# Substitutions in an antibody against the thioesterase YigI

An asparagine on a loop of YigI, a bacterial medium/long-chain acyl-CoA thioesterase, draws hydrogen bonds from both backbone and side chains of the starting antibody Fv. All structures and outcomes here come from computation, and no affinity has been measured.

Target: MKFEPKSDTYKKKVKESFERQEFMKLINAQLIDVRPGYCEIHVPYHSSLTQQHGFFHAGIISTIADNAAGYAGFSLMEENSSVLTVEFKINLMAPGDGELLIGKSNVLKNGRTLTICTSEVFISKNGVEKLCAAAQLTLIELKNSSDQK

Starting Fv: VH: EVQLVESGPALVKPTQTLTLTCSFSGFSLSKGRTYVSWIRQPPGKALEWLALISTTEEEDYITYSSSLKTRLTISKDTSKSQVVLTMTNMDPVDTATYYCARDGDKKYNPLRYFDLWGRGTLVTVSS VL: QPVLTQPPSASGTPGQRVTISCSGSSSIIGGFILSWYQQVPGTAPKLLIYGNQFRPSGVPDRFSGSKSATSASLAISGLQSEDEADYYCAAFRYTIDPVVVFGGGTKLTVL

Folding the sequences together gives this model.
């Protein structure tokens, strides 16, 4: 299903919101692509982001699943709105063993109040991408509560 | 098998417009997150990034060096496997070797870096 | 206007370890992905380090990269005469608005 953005500047608002997040800088996250109802975020490997076996920590995997979904939903919301995650569930299906985490999120349903998204997280190693996590998320739009304060 | 080749004039007069062509084989700009950049290097000086084009069938992303953006135009012709850079109002200080370079081909690695460089083409700007 | 700063030169004797720095603002270093290139005079640059710290196939393990919030470093251990070259860091951010920045380069002399 194709979605329509509410303005031609939807990419700019997402980019600026992402750049305001100090945590995204801390983990070296990269905002790769934003389309109406879609977002893709990458995180390059660093040992500071690993769990005890040297794989990406589940927290990092979950963070990019959540952020990609938040921005996929945000891309369809009004300019003077902000977005919050209400809940999500993630299944960690394979180790985050690789050079790059790739989070991809799509809006499933853009309702009046709630937005439902799916996220898939891939691990890339030696040019091969492997699915390592899948999530479903519920977002809420806070109208008249601009993301920029 | 995967190659980039720069072509264009070796000599350009001041005020003229430079047009450079990067011809490539073994990969496609019409798919994925491949980027092609132009980079120049004046004799004995540092590398300077000029412009970048990325392409999918749906969207193109284009960025120019902020100091040179008013003089630069980058475009693609996917049917000819080419990326073209145009630089207006050439000056002797623009004398440099001009490289094209690839970044982000999924065949090699989804991480972004310049994994493939052309041999470069020397452009001399003099009267 | 993003700027990456490298020392203009570095030197060492064979067998020594040399470190070349690449520094910039926290928004550039922290927000970008770093790569390093070796350029032998008269040739095109070649990739040494990508993704802040990874070596491509064929690059000796005596080359290593690291990154902190405001700087990145290239280290060359067991220095050899063929390591004499120019070295460039590059910071790459590709988003919906991609940007690339090169450092000023470091000429490495092997004494």
């Amino acid at each position: 299903m194709k979605f329509e953005p509410k303005s031609d500047t939807y990419k700019k608002k997402v980019k600026e919101s992402f750049e305001r997040q100090e945590f995204m800088k801390l983990i070296n996250a990269q905002l790769i692509d934003v389309r109406p109802g879609y977002c893709e975020i990458h995180v390059p490997y660093h040992s500071s982001l690993t769990q005890q076996h040297g794989f990406f920590h589940a927290g990092i995997i979950s963070t990019i699943a959540d952020n990609a979904a938040g921005y996929a939903g945000f891309s369809l919301m009004e300019e003077n709105s902000s977005v919050l995650t209400v809940e999500f569930k993630i299944n960690l299906m394979a180790p985050g063993d690789g050079e790059l985490l790739i989070g991809k999120s799509n809006v499933l349903k853009n309702g009046r109040t709630l937005t439902i998204c799916t996220s898939e997280v891939f691990i890339s190693k030696n040019g091969v991408e492997k699915l390592c996590a899948a999530a479903q998320l519920t977002l809420i739009e806070l109208k008249n509560s601009s993301d920029q304060k | 098998e995967v190659q980039l080749v720069e072509s264009g004039p070796a000599l350009v007069k001041p005020t003229q417009t430079l047009t450079l062509t990067c011809s490539f084989s073994g990969f496609s700009l019409s798919k994925g997150r491949t980027y092609v950049s132009w980079i120049r290097q004046p004799p004995g000086k540092a590398l300077e990034w000029l412009a970048l084009i990325s392409t999918t069938e749906e969207e193109d992303y284009i960025t120019y060096s902020s100091s040179l953006k008013t003089r630069l135009t980058i475009s693609k012709d996917t049917s000819k496997s080419q990326v073209v850079l145009t630089m207006t109002n050439m000056d002797p200080v623009d004398t440099a070797t001009y490289y094209c370079a690839r970044d982000g081909d999924k065949k090699y690695n989804p991480l972004r870096y310049f994994d493939l460089w052309g041999r470069g083409t020397l452009v001399t700007v003099s009267s | 206007q993003p700027v990456l700063t490298q020392p203009p030169s570095a030197s060492g004797t064979p067998g020594q370890r040399v470190t070349i720095s690449c520094s910039g603002s926290s928004s550039i270093i922290g927000g970008f992905i770093l790569s390093w290139y070796q350029q032998v005079p008269g040739t095109a640059p070649k990739l040494l380090i990508y993704g802040n710290q990874f070596r491509p196939s064929g690059v000796p393990d005596r080359f290593s990269g690291s990154k902190s919030a405001t700087s990145a470093s290239l280290a060359i251990s067991g220095l050899q005469s063929e390591d004499e070259a120019d070295y460039y860091c590059a910071a790459f951010r590709y988003t919906i608005d991609p940007v690339v920045v090169f450092g000023g380069g470091t000429k490495l002399t092997v004494l």

Numbering is sequential along each chain. The asparagine is target N28, and the light chain covers it and the neighbouring strand, while heavy-chain CDR-H2 meets target K11, D33 and R35. Each mutant is compared with the parent sequence, the best design up to that point.

## Light-chain F32L and I33T

With F32L and I33T in CDR-L1, the binder may well bind far less avidly. In the parent, the F32 backbone hydrogen-bonds to target N28, and I33 rests against target Q30 and P44. The mutant cannot be placed reliably, so the loss cannot be traced to either substitution.

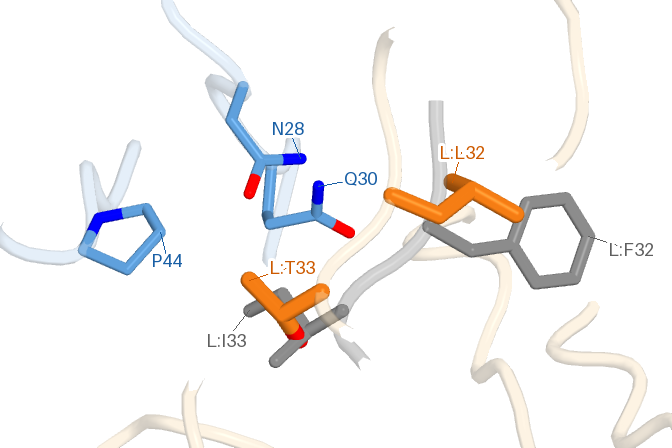
Light-chain F32L and I33T laid onto the parent's pose, with old side chains gray, new ones orange and target N28, Q30 and P44 blue. Dashes in these pictures mark polar contacts in a single prediction; the text goes by what most predictions agree on, which may be fewer bonds.

## Heavy-chain E59D and light-chain N52E

The predicted verdict on heavy-chain E59D with light-chain N52E is much worse binding. E59 in CDR-H2 forms a salt bridge with target K11, and N52 in CDR-L2 hydrogen-bonds to target N28. No dependable pose emerges. Aspartate shortens the reach toward the lysine, and glutamate replaces a neutral amide with a longer, charged group. Either could matter.

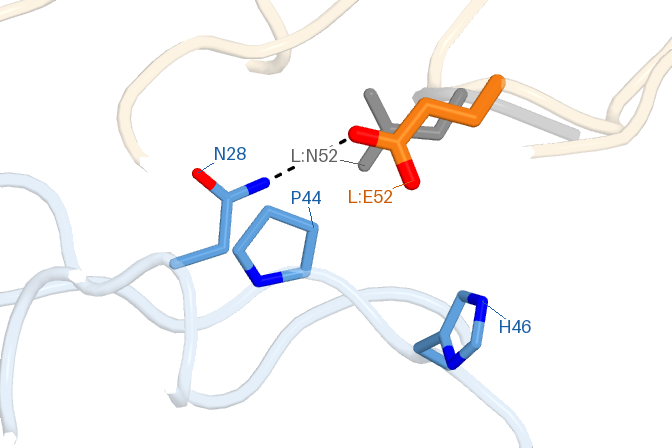
Light-chain N52E beside target N28, P44 and H46.

## Light-chain I33T and T95I

I33T with T95I seems to diminish predicted affinity. In CDR-L3, I95 settles against target K15 and L31, which threonine only grazed. However, T33 keeps target Q30 while losing P44, and light-chain I96 loses target D33. The smaller, more polar threonine may cover the proline poorly, though T95I could share the blame.

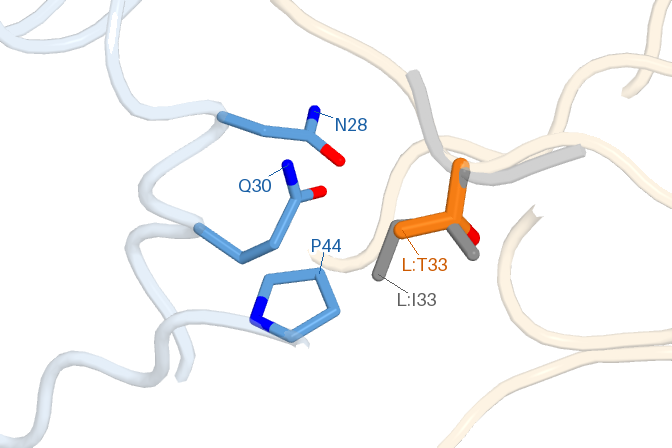
Light-chain I33T near target N28, Q30 and P44.

## Light-chain Q53F and F54M

With Q53F and F54M in CDR-L2, the binder is expected to bind far less avidly. Parent Q53 only brushes target Y45 and H46, whereas F54 lies against target Y45 and E99. The mutant has no trustworthy pose. Flexible methionine may be a poor stand-in for a flat ring, or the new phenylalanine may not fit.

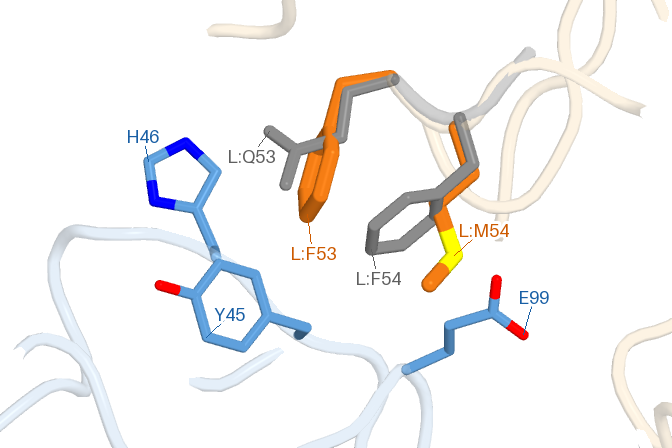
Light-chain Q53F and F54M laid onto the parent's pose, with target Y45, H46 and E99.

## Heavy-chain E58L

For E58L, the computed verdict is that binding holds about steady. This CDR-H2 glutamate forms a salt bridge with target R35, and leucine lies against the same arginine instead. Nonpolar contact apparently makes up for the charge pair. The parent keeps E58.

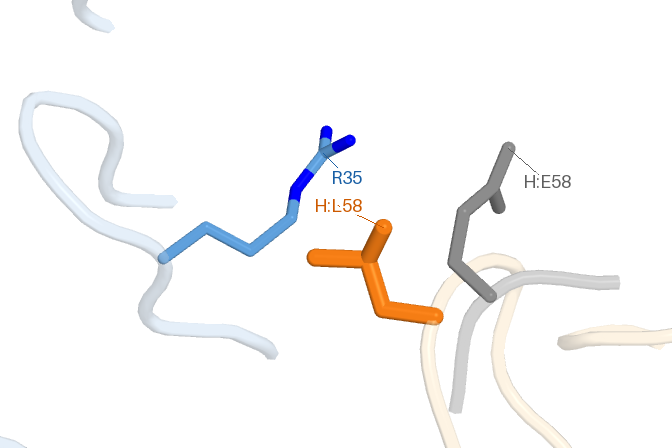
Heavy-chain E58L beside target R35.

## Light-chain G30E and F54H

G30E with F54H appears to diminish predicted affinity sharply. G30 in CDR-L1 hydrogen-bonds to target N28 through its backbone, and F54 covers target Y45 and E99. The mutant's placement is unreliable. Replacing F54 again accompanies a large loss, but the added charge at position 30 is also a candidate.

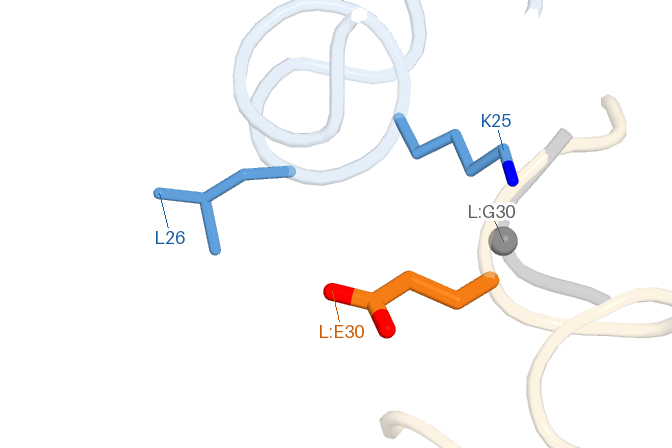
Light-chain G30E laid onto the parent's pose, near target K25 and L26.

## Heavy-chain K106T

With K106T, the binder is expected to bind much as before. Neither residue makes a lasting target contact from this CDR-H3 position, which probably explains the indifference. The parent is retained.

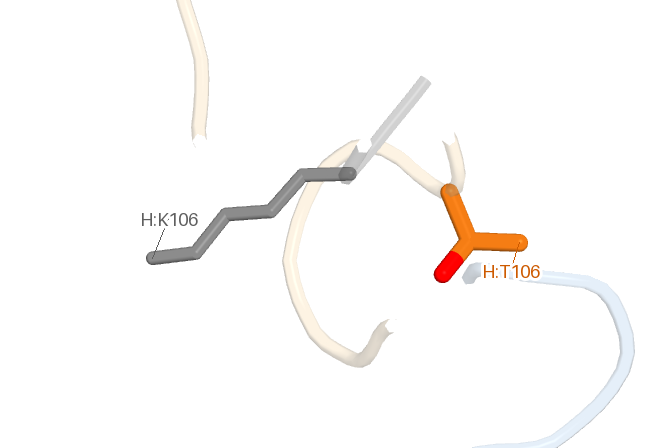
Heavy-chain K106T, with no target residue close enough to draw.

## Light-chain I96L

The predicted verdict on I96L is improved binding. Isoleucine at this CDR-L3 position touches target K11, K15 and D33. Leucine gives up K15, adds target L31 and V34, and forms a backbone-to-backbone hydrogen bond with L31. Moving the branch one carbon outward probably lets the loop sit more snugly along the strand. This mutant becomes the parent.

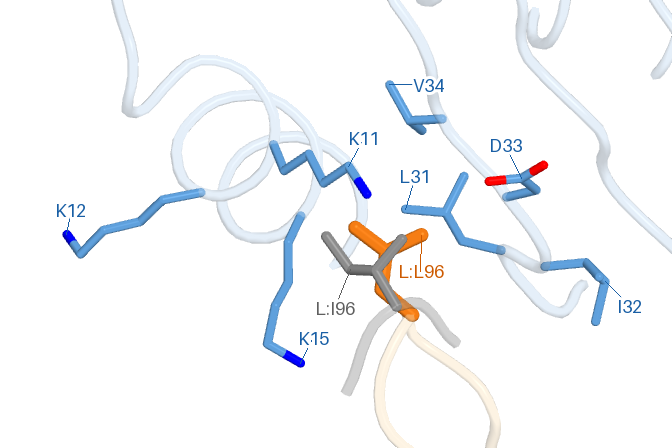
Light-chain I96L among target K11, K15, L31, D33 and V34.

## Light-chain I33L and Y50R

I33L with Y50R seems to cut predicted affinity severely. I33 sits against target Q30 and P44, while framework Y50 skims target E99. Arginine could in principle pair with that glutamate, but no credible pose results. Either the altered branching or the new charge could be responsible.

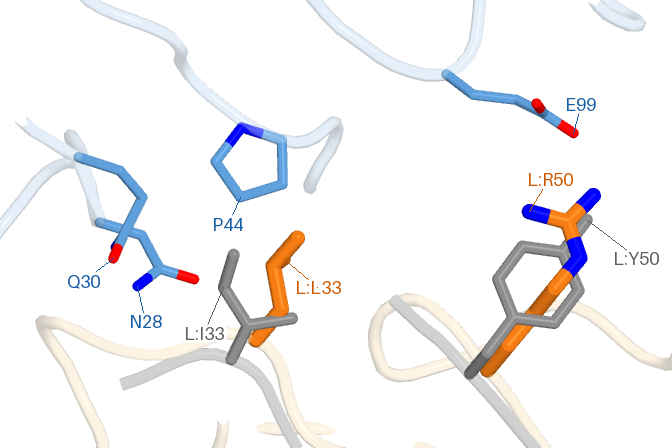
Light-chain I33L and Y50R laid onto the parent's pose, with target N28, Q30, P44 and E99.

## Light-chain I33S and F92N

With I33S and F92N, the binder may well bind far less avidly. Parent I33 covers target Q30 and P44, and F92 in CDR-L3 lightly touches Q30. The mutant cannot be positioned with confidence. Both substitutions put smaller, polar groups near that glutamine, plausibly removing its nonpolar support.

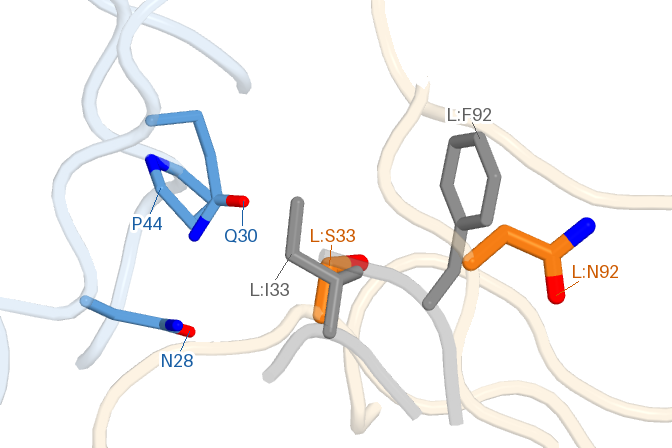
Light-chain I33S and F92N laid onto the parent's pose, with target N28, Q30 and P44.

## Heavy-chain S54R and light-chain G30L

The computed verdict on heavy-chain S54R with light-chain G30L is improved binding. Position 54 in CDR-H2 has no persistent target contact before or after. L30 preserves the backbone hydrogen bond to target N28, and light-chain G31 gains one, although heavy-chain Y108 loses target G127. CDR-L1 may be better seated, but neither substitution is tested alone. Both enter the parent.

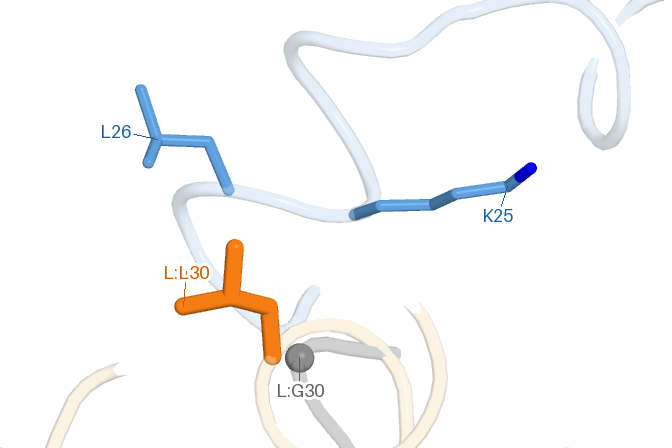
Light-chain G30L near target K25 and L26.

## Light-chain R93S and L96I

R93S with the reversion L96I appears to reduce predicted affinity greatly. In this parent, CDR-L3 R93 only grazes target F18, K25, A29 and Q30, and serine retains just Q30. I96 keeps the backbone bond to target L31 but trades side-chain contact with L31, D33 and V34 for K15.

Light-chain Y94 also loses target I32, while heavy-chain Y108 regains G127 and light-chain L30 reaches K25. Poorer packing along the strand fits the earlier preference for leucine, though R93S may contribute.

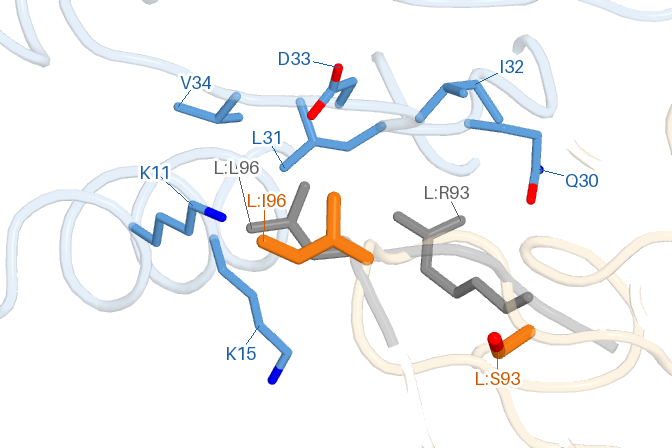
Light-chain R93S and L96I with target K11, K15, Q30, L31, I32, D33 and V34.

## Heavy-chain N109S and D115G

With N109S and D115G in CDR-H3, the binder is predicted to bind more avidly. S109 hydrogen-bonds to target E99, where asparagine had no stable contact, and position 115 remains unengaged. Light-chain L30 gains target L26, while light-chain Y94 loses a backbone bond to target L31 and L96 loses K11. The hydroxyl suits a carboxylate partner, but glycine could also help by reshaping the loop. Both are carried forward.

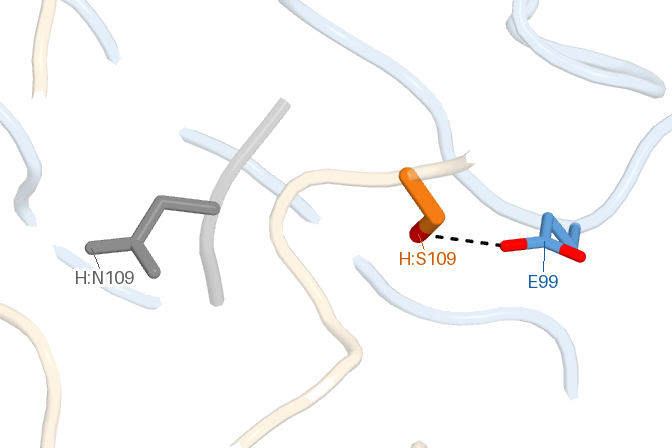
Heavy-chain N109S beside target E99, with the old binder laid onto the new pose.

## Light-chain Q53K and T95M

The predicted verdict on Q53K with T95M is worse binding. K53 lies against target Y45, which glutamine only brushed along with H46. M95 reaches target F18, whereas threonine skimmed L31 and I32. These closer contacts do not explain the decline, and the parent stands.

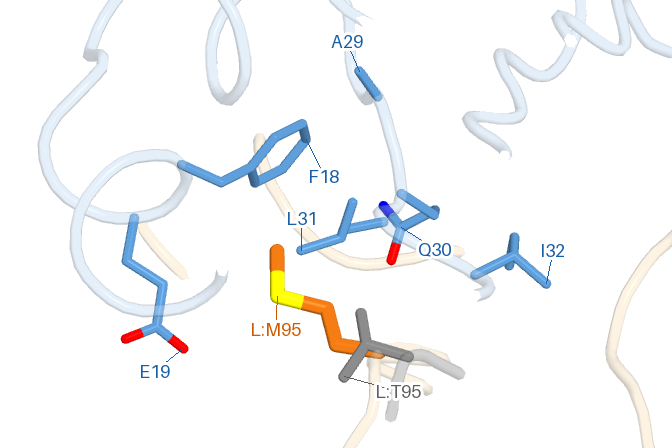
Light-chain T95M near target F18, E19, A29, Q30, L31 and I32.

## What YigI wants from a binder

The best design combines heavy-chain S54R, N109S and D115G with light-chain G30L and I96L. Its modelled interface is confident, and its predicted binding is far better than at the start.

Final Fv: VH: EVQLVESGPALVKPTQTLTLTCSFSGFSLSKGRTYVSWIRQPPGKALEWLALIRTTEEEDYITYSSSLKTRLTISKDTSKSQVVLTMTNMDPVDTATYYCARDGDKKYSPLRYFGLWGRGTLVTVSS VL: QPVLTQPPSASGTPGQRVTISCSGSSSIILGFILSWYQQVPGTAPKLLIYGNQFRPSGVPDRFSGSKSATSASLAISGLQSEDEADYYCAAFRYTLDPVVVFGGGTKLTVL

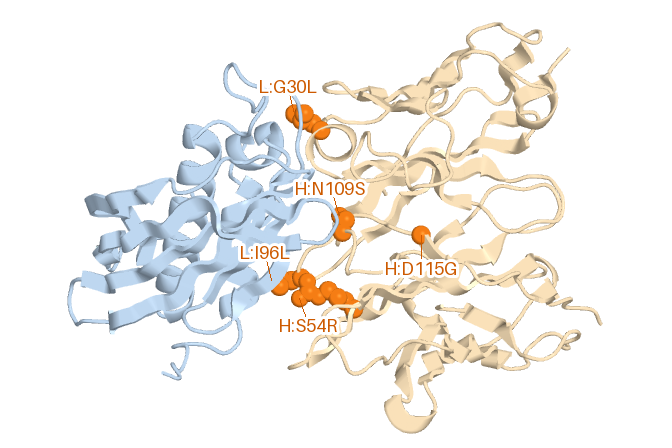
The final complex, with the target pale blue, the binder pale orange and side chains that differ from the start as orange spheres.

The predictions favor surrounding target N28 with hydrogen bonds from the light-chain backbone at positions 30 to 32 and from light-chain N52 and K67. Nonpolar side chains flank this centre: light-chain L30 against target K25 and L26, I33 against Q30 and P44, and F54 against Y45 and E99. The clearest single preference is leucine over isoleucine at light-chain 96, against target L31, D33 and V34.

In the final model, target E99 accepts hydrogen bonds from heavy-chain S109 and light-chain Y50, and heavy-chain R54 now bonds to the backbone of target I32. Heavy-chain P110 and L111 cover target L100. Complementary charges pair heavy-chain R33 and E59 with target E40 and K11, and light-chain R93 and D97 with target E19 and K15. Heavy-chain 58 tolerates leucine, and 106 tolerates threonine.

The predictions argue against replacing light-chain I33 or F54, or enlarging light-chain T95. Every such mutant fares worse, although each also carries a second substitution.